Shaping a minibinder against ClpS

The binder covers a surface of ClpS, the ATP-dependent Clp protease adapter protein from Actinomycetota, where helices, loops and strands bring together aromatic, aliphatic and charged side chains. The binder itself is an 80-residue miniprotein with two helices.

Target sequence: MFILFSNLNSESETEVENSPVLTEEGDPTASTDEDVPWIVLVWNDPINLMSYVTHVLQKLFGYSTEKATQLMLDVHNKGRAVVSNGSKEKAELDVFRLHEYGLWATMQKDS

Starting binder: DEEDEYYSEEVLDKLEKLFKEQARKNRKFYLKMLEEFLKNGGVSEETEEEYRKMREENKEEIRKRARRIIREARREKKKQ

Every structure and outcome here comes from computation, and nothing has been measured. Each step mutates the best design so far, called the reference, and is compared with it. Mutations always belong to the binder, and the starting design is the first reference.

Is predicted binding preserved in the Phe19Thr, Gly41Asn variant? No, it is reduced. In the reference, Phe19 in the first helix rests against the target's Leu49 and Tyr52, while Gly41, in a loop, has no consistent partner. The variant cannot be placed reliably on the target. Losing the aromatic ring is a plausible cause, but the effects of the two mutations cannot be separated.

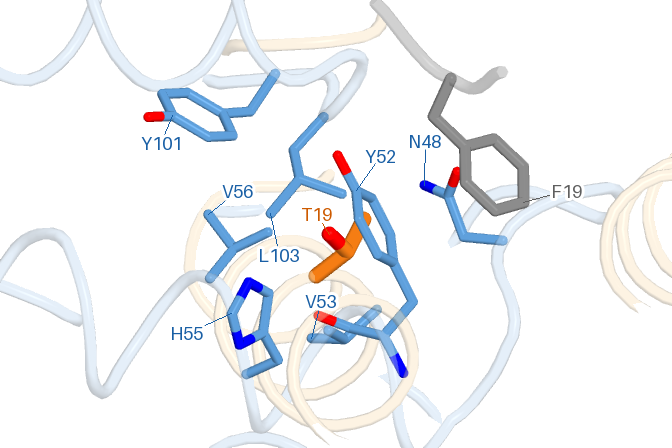
Phe19Thr overlaid on the reference pose, with the old side chain gray, the new one orange and target residues, including Tyr52 and Tyr101, blue. The close-ups each come from a single predicted structure, whose polar contacts are dashed; the text goes by what most predictions agree on, which may be fewer bonds.

Does the Glu16Leu, Tyr30Arg variant show enhanced predicted affinity? No, it is diminished, and its placement is uncertain. Glu16, in the first helix, lies against the target's Tyr52 and Tyr101, hydrogen-bonds to His55 and forms a salt bridge with the target's Lys59. Leucine can make neither polar bond. Further along that helix, arginine replaces a ring that meets the target's His99 and Trp104. Either loss could matter.

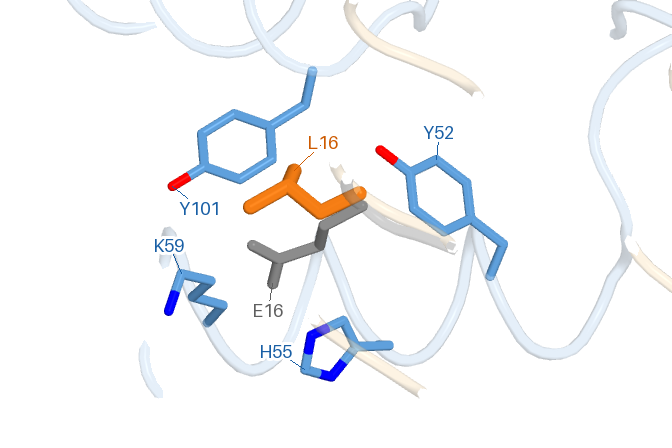
Glu16Leu beside the target's Tyr52, His55, Lys59 and Tyr101.

Were the binder to carry Tyr30Gln alone, how would it fare? The prediction is worse than the reference, with no dependable binding arrangement. Glutamine is polar and flexible, and probably cannot replace the broad face that tyrosine offers to the target's His99 and Trp104.

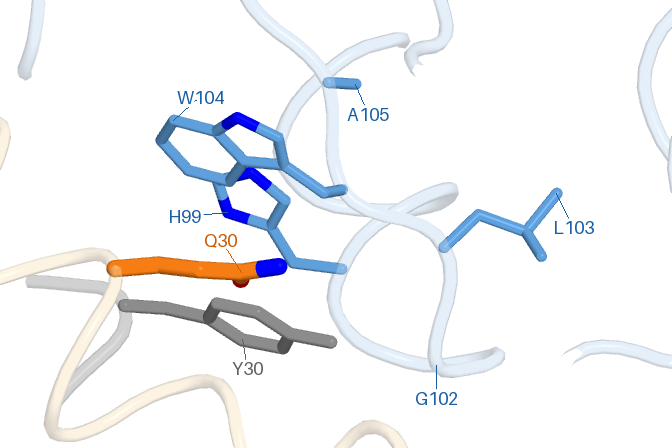
Tyr30Gln overlaid on the reference pose near the target's His99 and Trp104.

Does modelled binding survive Arg27Ala? It is reduced, and the binder's position becomes uncertain. Arg27 sits in the first helix with no lasting hold on the target, so direct contacts do not explain the loss.

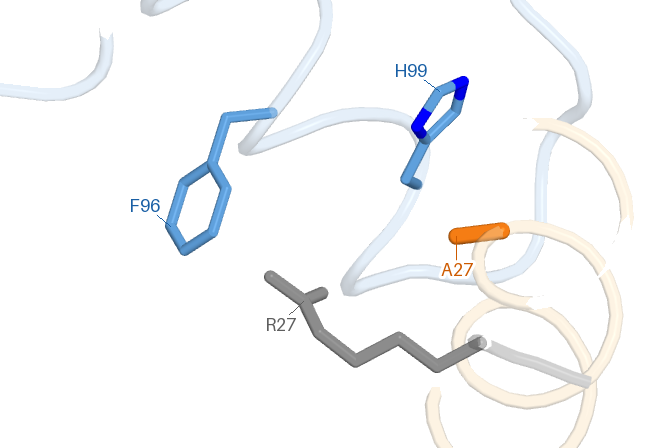
Arg27Ala overlaid on the reference pose near the target's Phe96 and His99.

Do Phe19Leu and Tyr30Ile together raise the computed affinity? No, they lower it, and no reliable complex emerges. Both mutations keep hydrophobic character but give up a ring, one facing the target's Leu49 and Tyr52, the other its His99 and Trp104. Hydrophobicity alone seems insufficient at one or both positions.

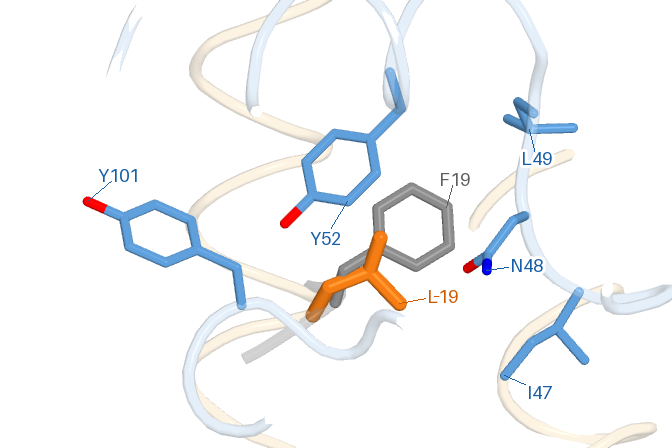
Phe19Leu with the target's Ile47, Asn48, Leu49, Tyr52 and Tyr101.

How would a binder with Tyr6Ile and Phe19Tyr fare? It is predicted to bind better than the reference. Position 6, in the opening loop, has no regular target contact before or after. Tyr19 keeps the ring against the target's Tyr52, also meets Ile47 and Asn48, and hydrogen-bonds to the backbone of Ile47 and Leu49. The added hydroxyl suits a loop with available backbone groups and is the likelier explanation, though it is not tested alone. Both mutations enter the reference.

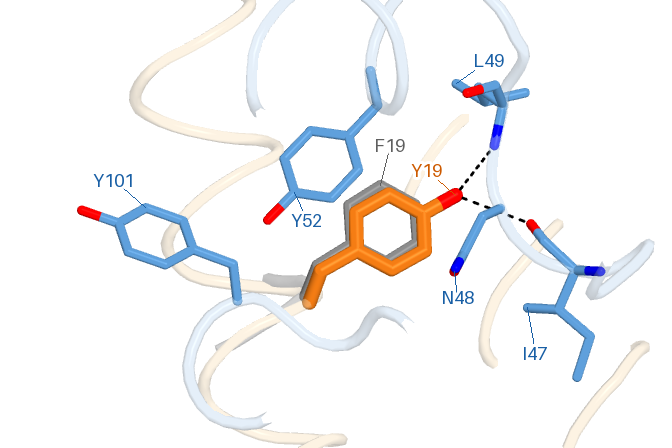
Phe19Tyr beside the target's Ile47, Asn48, Leu49 and Tyr52.

Is predicted binding maintained with Leu38Val? No, it falls. In the current reference, Leu38 in the first helix reaches the target's Met107. Valine is shorter and loses that contact, which suggests that reach matters here.

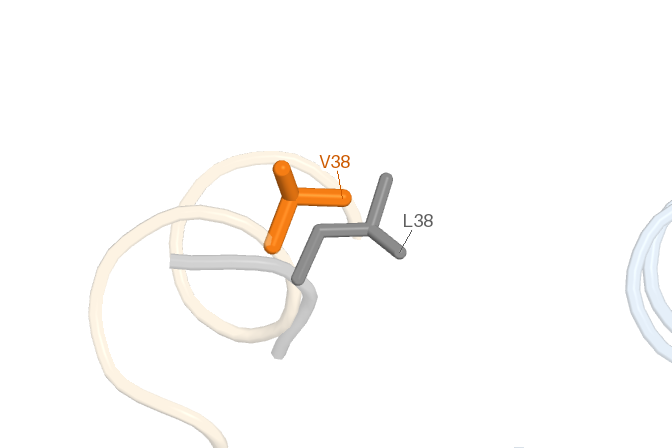
Leu38Val with the old binder overlaid on the new pose and no target residue near enough to draw.

Does the Glu5Ile, Leu15Thr variant have higher modelled affinity? No, it is lower. Loop residue Glu5 has no persistent contact in this reference, and isoleucine only brushes the target's Ser51. In the first helix, Leu15 leans on the target's Tyr52, which the smaller, more polar threonine merely grazes. A new contact between the binder's Leu34 and the target's His99 does not rescue the pair. Thinner packing at position 15 may contribute to the decline.

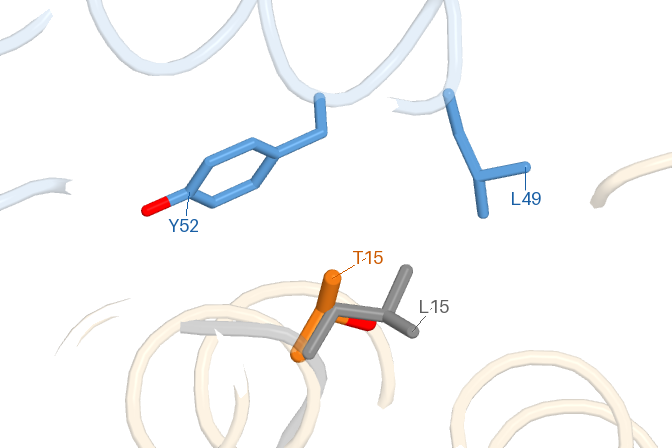
Leu15Thr next to the target's Leu49 and Tyr52.

What would Asn58Gln do for the binder? Binding is expected to be better than in the reference. Neither side chain at this second-helix position engages the target consistently, so the contacts offer no explanation. Glutamine generally suits helices better than asparagine, which may help. The mutation is carried forward.

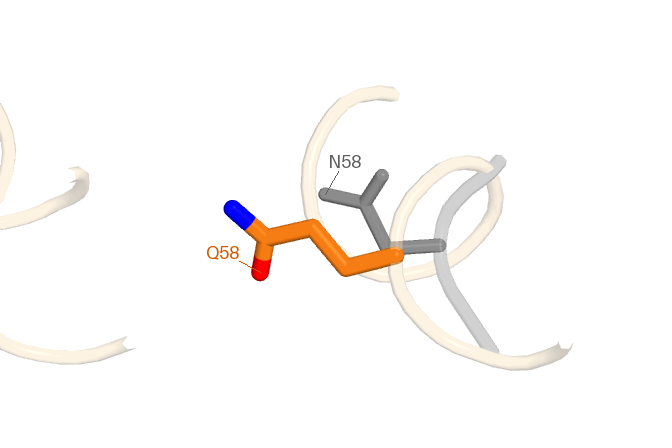
Asn58Gln, with no target residue close enough to show.

Is computed binding preserved with Tyr30Trp and Leu31Ala? It is preserved and improved. Tyr30 lies against the target's His99 and Trp104 and hydrogen-bonds to the backbone of Gly102. Tryptophan gives up that bond but spreads across His99, Gly102, Leu103 and Trp104. Neighboring position 31 has no stable target contact as leucine or alanine. The larger ring plausibly covers this patch better, although the gain belongs to the pair. Both mutations join the reference.

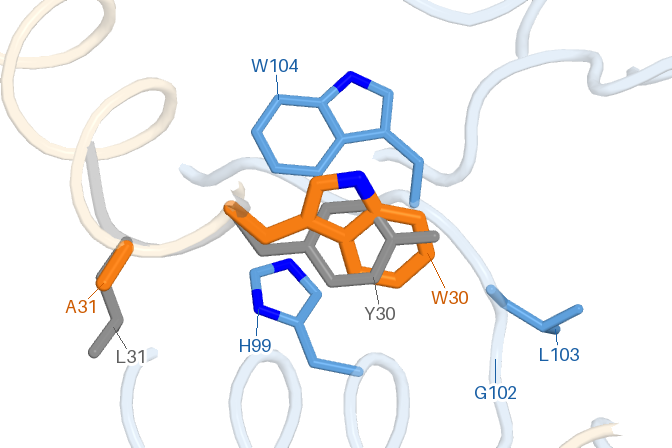
Tyr30Trp and Leu31Ala with the old binder overlaid on the new pose, beside the target's His99, Gly102, Leu103 and Trp104.

Do Leu34Asn and Ile62Met enhance predicted affinity? No, it drops sharply. Leu34, in the first helix, sits against the target's Thr106, whereas asparagine only skims that residue and Val95, His99, Ala105 and Met107. In the second helix, Met62 keeps isoleucine's contact with the target's Ile47. The binder moves, and its Trp30 loses the target's Leu103 and Trp104 as its Tyr51 comes against Trp104. A polar group at position 34 may unsettle the whole arrangement.

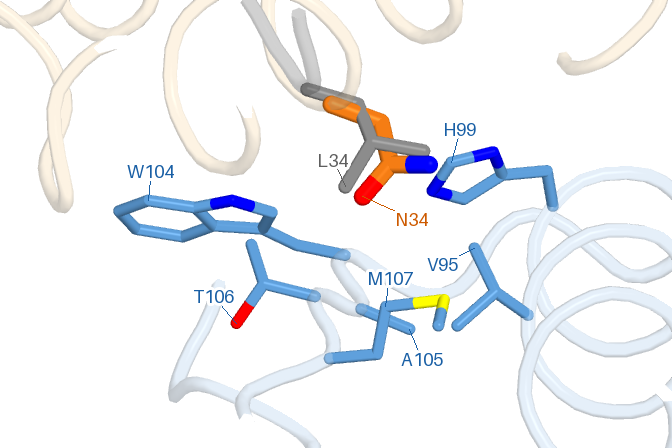
Leu34Asn among the target's Val95, His99, Trp104, Ala105, Thr106 and Met107.

Were the binder to carry only Leu34Asn, how would it compare? The model puts it far below the reference. Asn34 leaves the target's Thr106 and makes just glancing contact with Phe96. The binder again settles differently, bringing its Phe37 to the target's Met107 and its Tyr51 to Trp104. This mutation is enough for a large loss, probably because leucine's nonpolar bulk helps seat the helix.

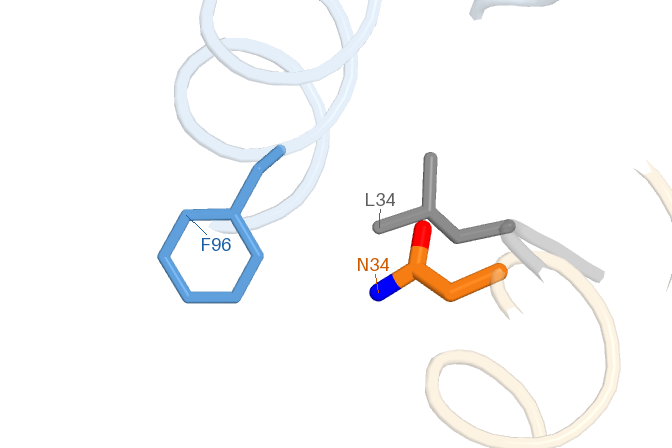
Leu34Asn with the old binder overlaid on the new pose, near the target's Phe96.

Does predicted binding hold up with Tyr19Pro? No, it is greatly reduced, and the complex cannot be modelled with confidence. Proline removes the hydrogen bonds to the backbone of the target's Ile47 and Leu49, along with the ring that meets Asn48 and Tyr52. It also lacks a backbone amide hydrogen and may disrupt the first helix.

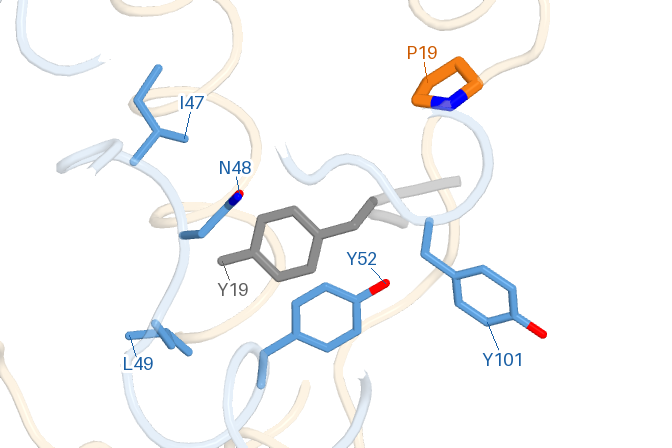
Tyr19Pro overlaid on the reference pose near the target's Ile47, Asn48, Leu49 and Tyr52.

Does the Ala66Met variant gain modelled affinity? No, it loses some. Ala66, in the second helix, is just within reach of the target's Leu49. Methionine makes fuller contact with Leu49 and adds Ile47, but the binder's Glu16 no longer packs against the target's Lys59. The extra bulk may nudge the binder away from a better fit elsewhere.

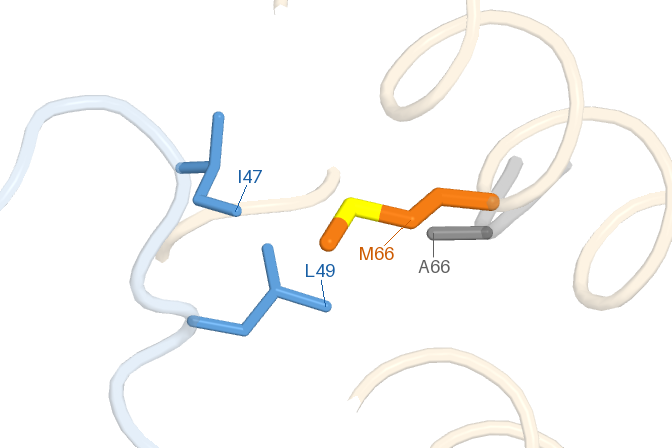
Ala66Met beside the target's Ile47 and Leu49.

How would the binder fare with Trp30Gln? Far worse than the reference, according to the prediction. Glutamine still touches the target's His99 and hydrogen-bonds to its backbone, but lets go of Gly102, Leu103 and Trp104. As with the earlier Tyr30Gln, a polar side chain appears to be a poor substitute for a broad ring.

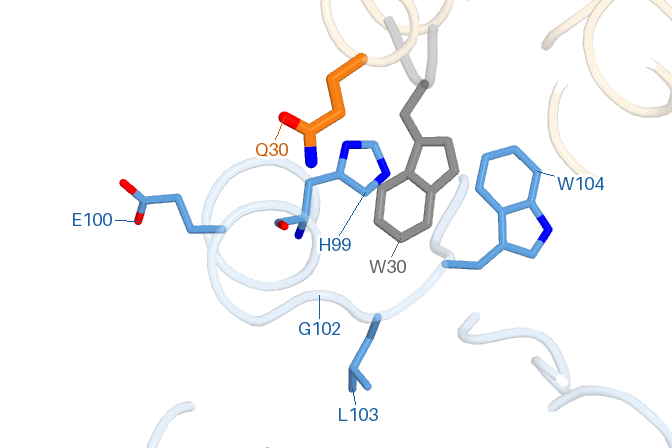
Trp30Gln with the target's His99, Gly102, Leu103 and Trp104.

Is computed binding retained with Leu38Val and Ile62Met together? No, it is much reduced. Val38 keeps only a faint contact with the target's Met107, while Met62 still meets Ile47. The shorter side chain at position 38 fits the earlier loss with Leu38Val. Methionine may add to the damage, but it is never tested alone and the reference has changed since that step.

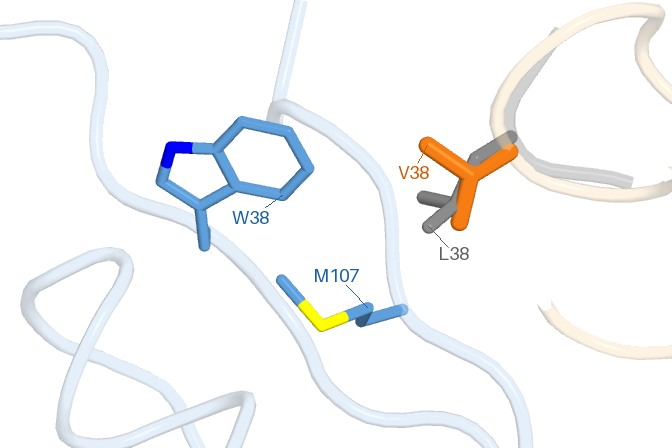
Leu38Val near the target's Trp38 and Met107.

The best design overall carries Tyr6Ile, Phe19Tyr, Tyr30Trp, Leu31Ala and Asn58Gln. It is predicted to bind far better than the starting design, with a confidently modelled interface.

Final binder: DEEDEIYSEEVLDKLEKLYKEQARKNRKFWAKMLEEFLKNGGVSEETEEEYRKMREEQKEEIRKRARRIIREARREKKKQ

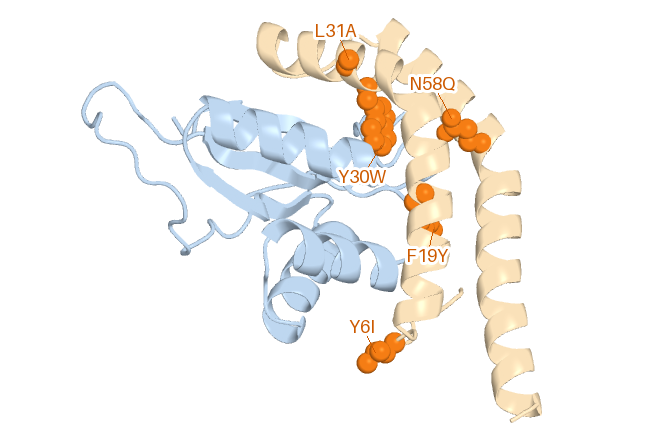
The final complex, with the target pale blue, the binder pale orange and side chains that differ from the start as orange spheres.

For this target, the predictions favor two aromatic anchors on the binder's first helix. At position 19 they favor tyrosine, with a ring for the target's Tyr52 and a hydroxyl suited to the backbone of Ile47 and Leu49. At position 30 they favor tryptophan, spanning the target's His99 and Gly102 to Trp104. Both arrive with a companion mutation, but replacing either one alone causes a large predicted loss. Leucines at 34 and 38 supply nonpolar reach to the target's Thr106 and Met107.

The best model also keeps the binder's Leu15 against the target's Leu49, and Glu16 bonded to the target's His55 and Lys59. From the second helix, Arg55 forms a salt bridge with the target's Asp45, and Ile62 meets its Ile47. None of these is tested alone. Arg27 and Gln58 are favored even without clear target contacts.

The predictions argue against giving up the ring at 19 or 30, putting polar asparagine at 34, shortening 38 to valine or enlarging 66 to methionine. A new contact is no guarantee of better predicted binding, especially when it disturbs those already in place.